# Fitting a nanobody to ribosomal protein bS16

How can a few antibody loops cover aromatic and aliphatic side chains that lie among charged ones? Burying the nonpolar groups is favorable, but the neighboring lysines, glutamate and exposed backbone still need water or polar partners. This is the problem posed by a site of strands and helices on small ribosomal subunit protein bS16 from Candidatus Woesebacteria.

Target sequence: MIKIRLSRLGKRNKPFYRIVAIDESKKREGEPREVLGFWNPVKKEFKINQEKLEDWLKKGAVLNQSVKNLLGK

Starting nanobody (VHH): EVKLVESGGGLVQPGGSLRLSCAASGSSFNFTSMGWYRQTPGKQRDLVADIKYLGNTNYGDSVKGRFTISRDNTKNTVYLQMNSLKPEDTAVYYCYGRVGNSPNYWGQGTQVTVSS

This is the structural model for those sequences.
Amino acid sequence: MIKIRLSRLGKRNKPFYRIVAIDESKKREGEPREVLGFWNPVKKEFKINQEKLEDWLKKGAVLNQSVKNLLGK
Amino acid sequence: EVKLVESGGGLVQPGGSLRLSCAASGSSFNFTSMGWYRQTPGKQRDLVADIKYLGNTNYGDSVKGRFTISRDNTKNTVYLQMNSLKPEDTAVYYCYGRVGNSPNYWGQGTQVTVSS
Repeated sequence: MIKIRLSRLGKRNKPFYRIVAIDESKKREGEPREVLGFWNPVKKEFKINQEKLEDWLKKGAVLNQSVKNLLGK
Repeated sequence: EVKLVESGGGLVQPGGSLRLSCAASGSSFNFTSMGWYRQTPGKQRDLVADIKYLGNTNYGDSVKGRFTISRDNTKNTVYLQMNSLKPEDTAVYYCYGRVGNSPNYWGQGTQVTVSS
């Protein structure tokens, strides 16, 4: 199952996240299939590639709760 | 530097329709929420409608069923289709955008007047 989730990259007190499509069956250390965008809570900025997001959703990918909370579903 | 620019306001007769647009420029990021407030003379600013990045919408009670909000995320643009307009809808309509729990970015407003 492919999940759309946040992947943390920042240091403990400087959070930064990538928004990624990742195969859940490959455990949490697996490489993402694709990076779709970012969430920077320090700068209050986010960007997502809408076309890539839509393509993954059409293939049956599922948003995890943290992404739903960010995007307001 | 982010600018929100409203368009589509004007004068219309009761029962008429208008479509407002608001485009964000100068932004390298998206908004989690976009929407519209309005303010009538002598009254406080009221929520008209808002829409989340994935399309979840909220409407003020007085406009529910008559107004429709939509957004185009590829253009950082939000739209408000206003149907069955009443004199009570006369106001300055302000566009806004927000990222998470940040303060709102505001447009300068566009006047909508509904009068016979």

All structures and binding effects described here come from prediction, and none is measured. Numbering is sequential along each chain and follows no antibody scheme. Each variant is built on the current lead, initially the starting nanobody, and compared with it. Substitutions are always in the binder.

## Variant 1

F29→D replaces a CDR1 ring resting on target E45. Y53→V replaces a CDR2 tyrosine that covers target F46, I48 and L71 and hydrogen-bonds to Q50 and, backbone to backbone, to L71. Given these substitutions, the variant is expected to fall short of the current lead in binding.

D29 gains a salt bridge to target K47 but places its negative charge beside E45. V53 loses target F46, I48 and the L71 backbone bond. Either repulsion or lost packing could be responsible.

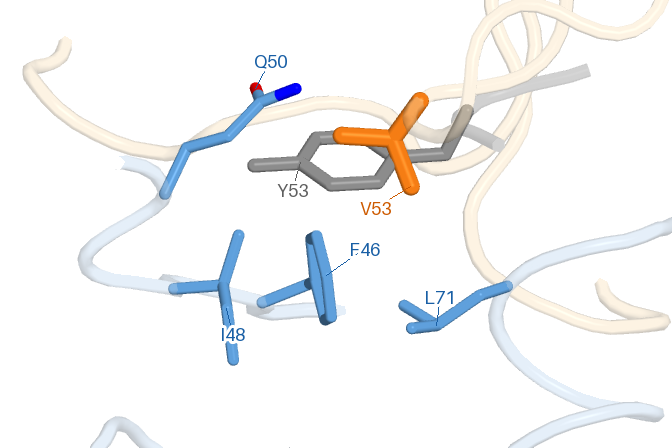
Y53→V near target F46, I48, Q50 and L71, with the old side chain gray, the new one orange and target residues blue. Throughout, dashed lines are the polar contacts of just the one model drawn; the description keeps to bonds found in a majority of the models.

## Variant 2

F31→L changes a CDR1 residue that grazes target F46, and L54→K changes a CDR2 leucine that has side-chain and backbone contact with target L71. Edited this way, the binder is predicted to bind far less strongly.

No reliable binding geometry emerges. A charge against leucine may be costly, or binder F31 may support its own loop.

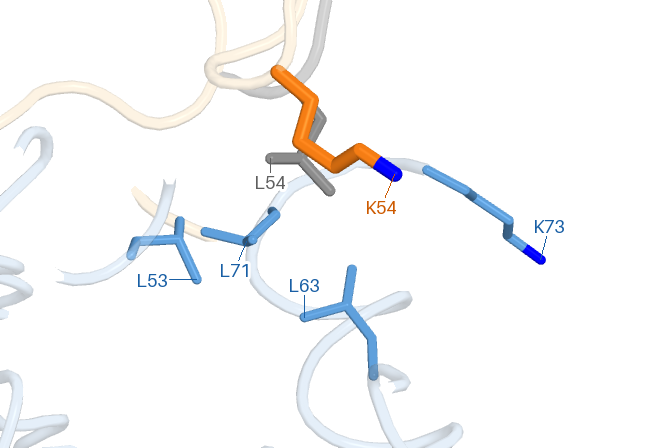
L54→K near target L53, L63, L71 and K73.

## Variant 3

L54→F enlarges the residue against target L71, while N56→D makes acidic a CDR2 position at the fringe of target G72 and K73. In this variant, the modelled association is weaker than in the current lead.

F54 reaches target L53 and L63 but gives up the backbone bond to L71, and D56 finds no salt bridge. The extra nonpolar contact may not repay the lost bond.

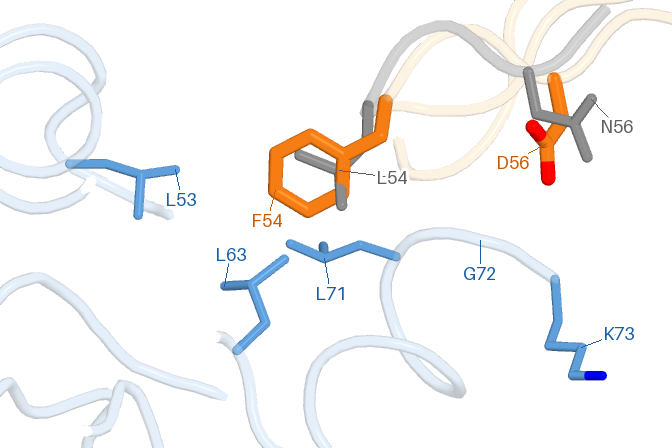
L54→F and N56→D near target L53, L63, L71, G72 and K73.

## Variant 4

T32→G removes a CDR1 side chain lying against target F46 and L70. Y53→K replaces the ring spanning target F46, I48 and L71. Carrying both, the binder forms a predicted interaction that roughly matches that of the current lead, which stays in place.

G32 makes only glancing contact. K53 lies along target I48, Q50 and L71, hydrogen-bonds to Q50 and retains the L71 backbone bond. Its long methylene chain plausibly stands in for part of the ring.

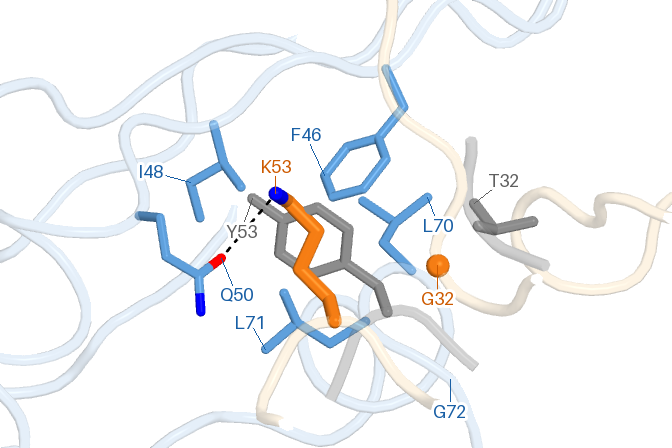
Y53→K and T32→G near target F46, I48, Q50, L70, L71 and G72.

## Variant 5

S28→N alters a CDR1 residue just within reach of target K47, and Y53→I replaces the tyrosine over target F46, I48 and L71. With these substitutions, the binder's predicted hold loosens.

N28 remains peripheral. I53 keeps target F46 and bonds to Q50 through its backbone, but loses I48 and L71. Like valine, isoleucine branches close to the backbone, a shape that may fit poorly here.

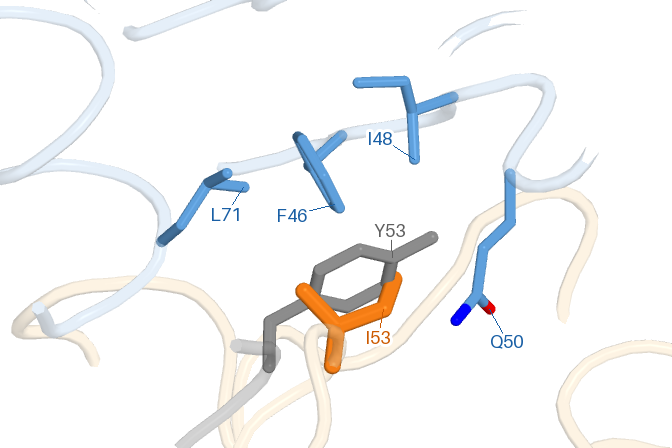
Y53→I near target F46, I48, Q50 and L71.

## Variant 6

F29→L trims the side chain on target E45. N30→S shortens a CDR1 residue that touches target F46 and K47 and hydrogen-bonds to the backbones of F46 and I48. Given this pair, the variant is expected to surpass the current lead in binding, and it takes over.

L29 still meets target E45. S30 retains the F46 packing and backbone bond but releases K47 and I48, while binder L54 gains target L53. Smaller side chains may seat the loop more comfortably, though neither substitution is isolated.

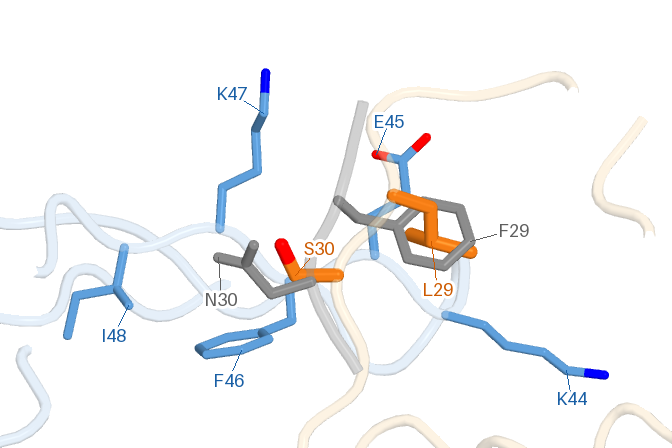
N30→S and F29→L near target K44, E45, F46, K47 and I48.

## Variant 7

T32→M lengthens the residue on target F46 and L70. K52→L replaces a CDR2 lysine that lies against target L71 and G72 and hydrogen-bonds to the N69 backbone. So edited, the binder is predicted to bind much less strongly.

The complex has no dependable model. Leucine's side chain cannot donate a hydrogen bond to target N69, which is one possible cause.

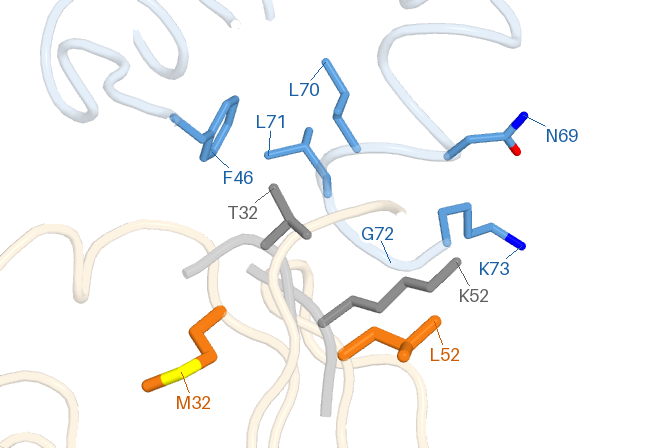
K52→L and T32→M near target F46, N69, L70, L71 and G72.

## Variant 8

L29→N changes the contact with target E45, Y53→I the ring over target F46, I48, Q50 and L71, and S102→M a CDR3 contact with target K44. In this variant, computed binding is far weaker than in the current lead.

M102 still meets target K44, but N29 disengages. I53 loses target F46, I48 and the L71 backbone bond, and binder K52 loses its bond to target N69. The damage appears spread across CDR1 and CDR2.

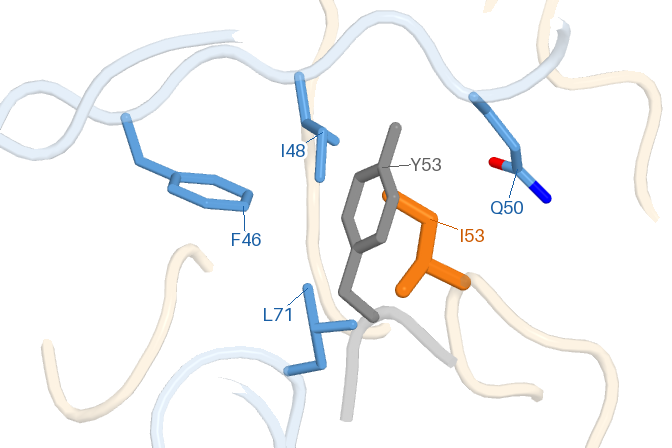
Y53→I near target F46, I48, Q50 and L71.

## Variant 9

S30→M enlarges the residue paired with the backbone of target F46. V99→W enlarges a CDR3 valine nestled against target K44, E45 and F46. Carrying both, the binder forms a much weaker predicted interaction than the current lead does.

No convincing arrangement is found. Both substitutions add bulk against the same target strand, so crowding is a reasonable guess.

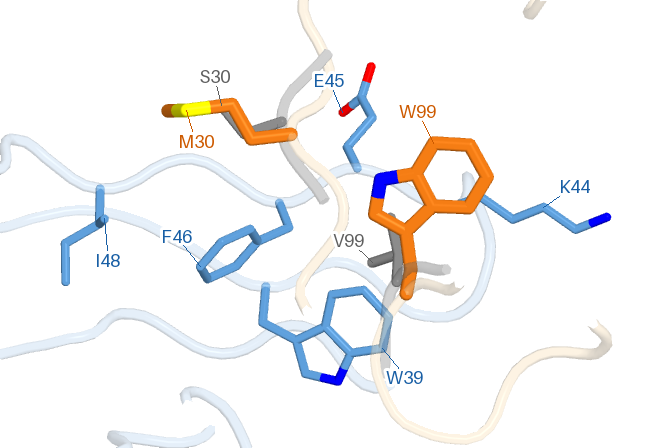
V99→W and S30→M near target W39, K44, E45, F46 and I48.

## Variant 10

L29→S puts a small hydroxyl side chain beside target E45, and S33→T adds a methyl group at a CDR1 position with no persistent target contact. With these substitutions, the modelled hold tightens, and the variant becomes the current lead.

S29 stays against target E45 and adds a hydrogen bond to the F46 backbone, although binder Y53 loses its bond to target Q50. The new bond may secure CDR1 along the strand. T33 remains off the interface but could contribute indirectly.

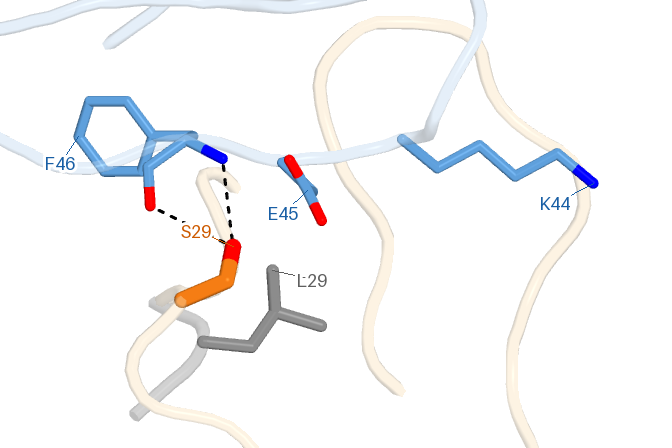
L29→S near target K44, E45 and F46.

## Variant 11

T32→V swaps hydroxyl for methyl against target F46, L70 and L71. L54→F enlarges the leucine touching target L53, L71 and K73. Given these substitutions, the variant is expected to fall far short of the current lead.

Both positions keep their partners, F54 adds target L63, and new hydrogen bonds form elsewhere. Meanwhile, binder S29 and S102 lose target E45 and K44, and binder framework residue N73 loses its bond to target Q50. The binder may shift, but these mixed changes do not explain so large a drop.

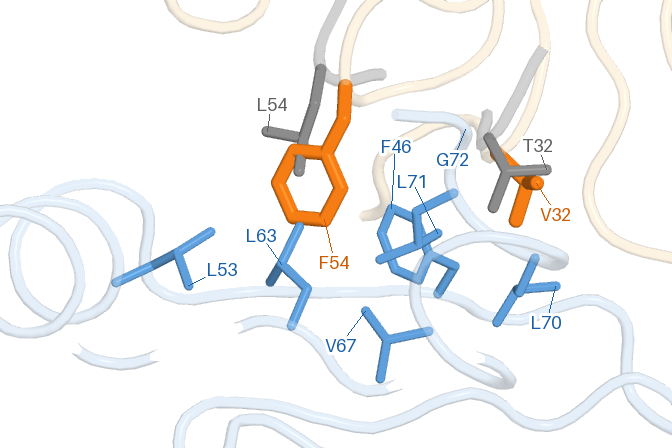
L54→F and T32→V near target F46, L53, L63, L70 and L71.

## Variant 12

S28→K and F31→L change residues that skim target K47 and F46, respectively, while S102→K changes one resting on target K44. Edited this way, the binder is predicted to bind far less strongly.

K28 and L31 remain marginal, and K102 leaves the target. Placing lysines near target lysines may be unfavorable. F31→L also appears in variant 2, so an effect on loop shape remains possible.

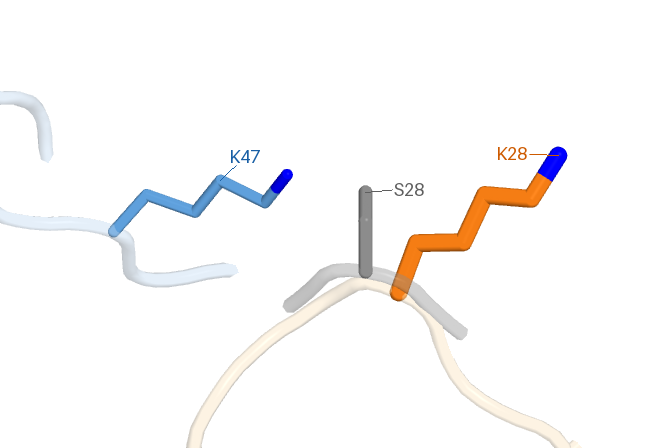
S28→K near target K47.

## Variant 13

T32→V alters the contact with target F46, L70 and L71. G55→D adds an acidic side chain to a CDR2 glycine at the edge of target L71 and G72. In this variant, the predicted association is much weaker than in the current lead.

V32 loses target L71, and D55 finds no lasting partner. Binder K52 loses target N69 and L71, and binder L54 loses target L53, suggesting that CDR2 is displaced. Either substitution could be the cause.

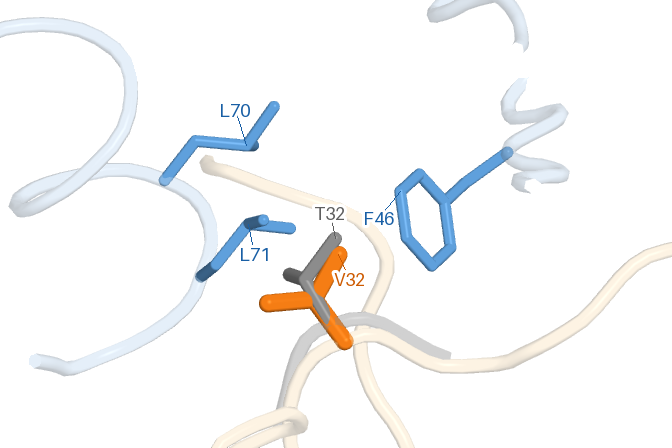
T32→V near target F46, L70 and L71.

## Variant 14

S30→F enlarges the residue on target F46, G55→A adds a methyl group near target L71 and G72, and V99→M lengthens the contact with target K44, E45 and F46. Carrying all three, the binder forms a far weaker computed interaction than the current lead does.

The binding geometry is uncertain. As in variant 9, binder positions 30 and 99 grow together, so at least one probably lacks room.

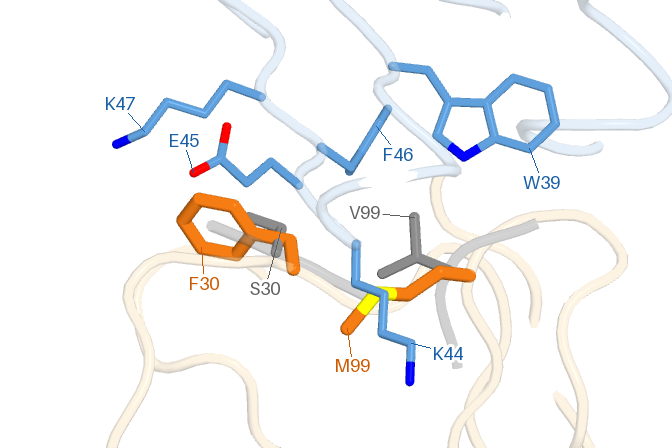
V99→M and S30→F near target W39, K44, E45, F46 and K47.

## Variant 15

S28→T modifies a faint contact with target K47, and T32→M extends the side chain on target F46, L70 and L71. Y105→F removes a CDR3 hydroxyl on the outskirts of target K44. With these substitutions, the predicted hold tightens, making this the current lead.

M32 keeps threonine's partners and also reaches target W39, plausibly filling nonpolar space with its flexible chain. F105 settles against target K44, while T28 stays peripheral. The credit cannot be divided, but methionine's fit here casts more suspicion on K52→L in variant 7.

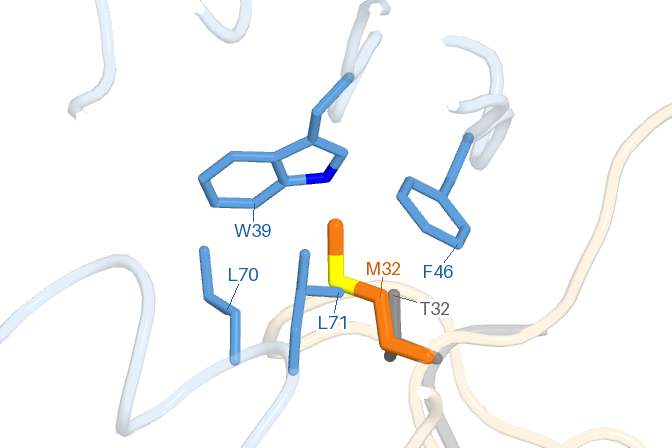
T32→M near target W39, F46, L70 and L71.

## Variant 16

L54→Y replaces the leucine against target L53, L71, G72 and K73. G100→L adds bulk to a CDR3 glycine that brushes target W39 and L70. Given these substitutions, the variant is expected to bind far more weakly than the current lead.

No trustworthy complex results. Tyrosine may fit poorly where leucine sits, or CDR3 may need glycine's small size and flexibility.

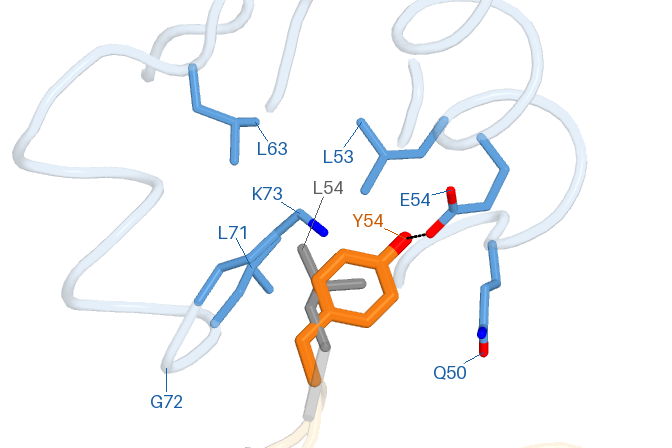
L54→Y near target L53, L63, L71, G72 and K73.

## Variant 17

K52→Q neutralizes the residue bonded to the backbone of target N69, and G55→A adds a methyl group at the margin of target L71. So edited, the binder is predicted to bind about as strongly, and the current lead is retained.

Q52 preserves the bond to target N69 and the packing on L71 and G72, suggesting that a suitable donor matters more than charge. A55 makes no lasting contact, while binder N56 gains a bond to the backbone of target K73.

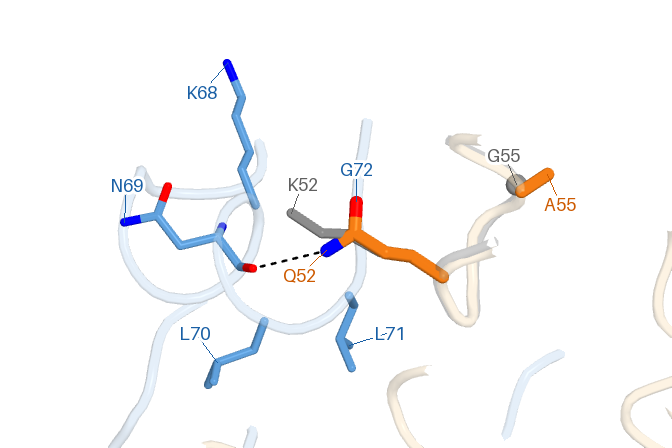
K52→Q and G55→A near target N69, L70, L71 and G72.

## Variant 18

K52→R brings a guanidinium group to the contact with target N69, L71 and G72. S102→I replaces the serine on target K44. In this variant, modelled binding is weaker than in the current lead.

R52 keeps lysine's contacts, and binder R98 gains a bond to the backbone of target L70, but I102 loses target K44. That loss is the most visible explanation, although a cost from arginine is not excluded.

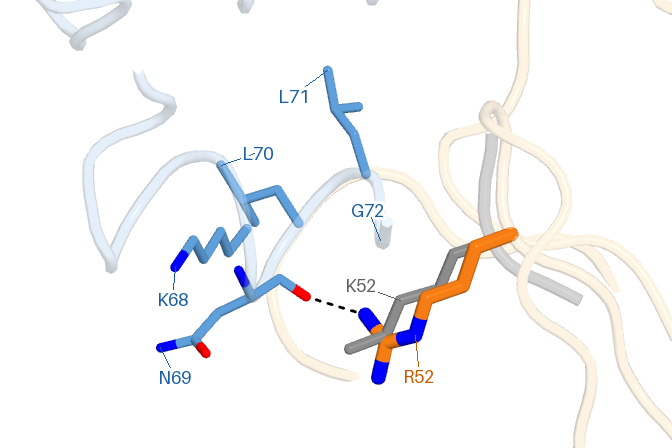
K52→R near target N69, L70, L71 and G72.

## The resulting design

Variant 15 is the best design overall, with a confidently modelled interface and far stronger predicted binding than the starting nanobody. It carries S28→T, F29→S (by way of leucine), N30→S, T32→M, S33→T and Y105→F.

Final sequence: EVKLVESGGGLVQPGGSLRLSCAASGSTSSFMTMGWYRQTPGKQRDLVADIKYLGNTNYGDSVKGRFTISRDNTKNTVYLQMNSLKPEDTAVYYCYGRVGNSPNFWGQGTQVTVSS

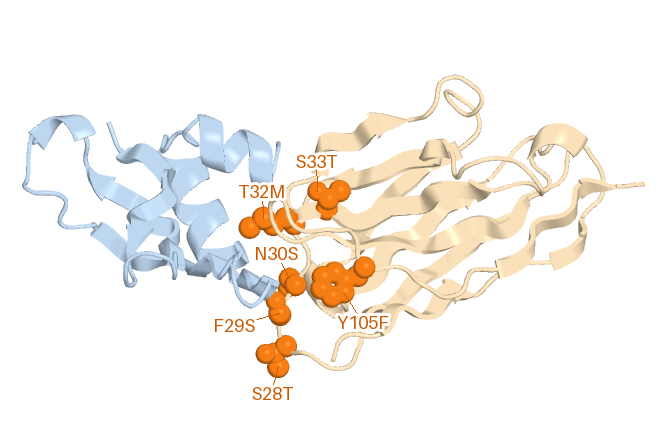
The final complex, with the target pale blue, the binder pale orange and side chains that differ from the start as orange spheres.

## What this target wants

The predictions favor a binder that hydrogen-bonds to the target backbone at F46, N69 and L71 while covering the nearby nonpolar side chains. Because substitutions come in groups, each preference is an inference.

In CDR1, they favor serines at binder positions 29 and 30 along the target strand, and methionine at 32 against target W39, F46, L70 and L71. In CDR2, they favor a flexible hydrogen-bond donor at 52 (lysine or glutamine), a far-reaching side chain at 53 (tyrosine, or possibly lysine) and leucine at 54. In CDR3, V99, S102 and F105 gather around target K44.

On the binder, the predictions argue against valine at 32 and valine or isoleucine at 53, aromatic rings or lysine at 54, and enlarging 30 and 99 together. They also counsel keeping F31, G100 and S102, and caution against placing charges beside like charges on the target. Added contacts alone do not guarantee stronger predicted binding at this site.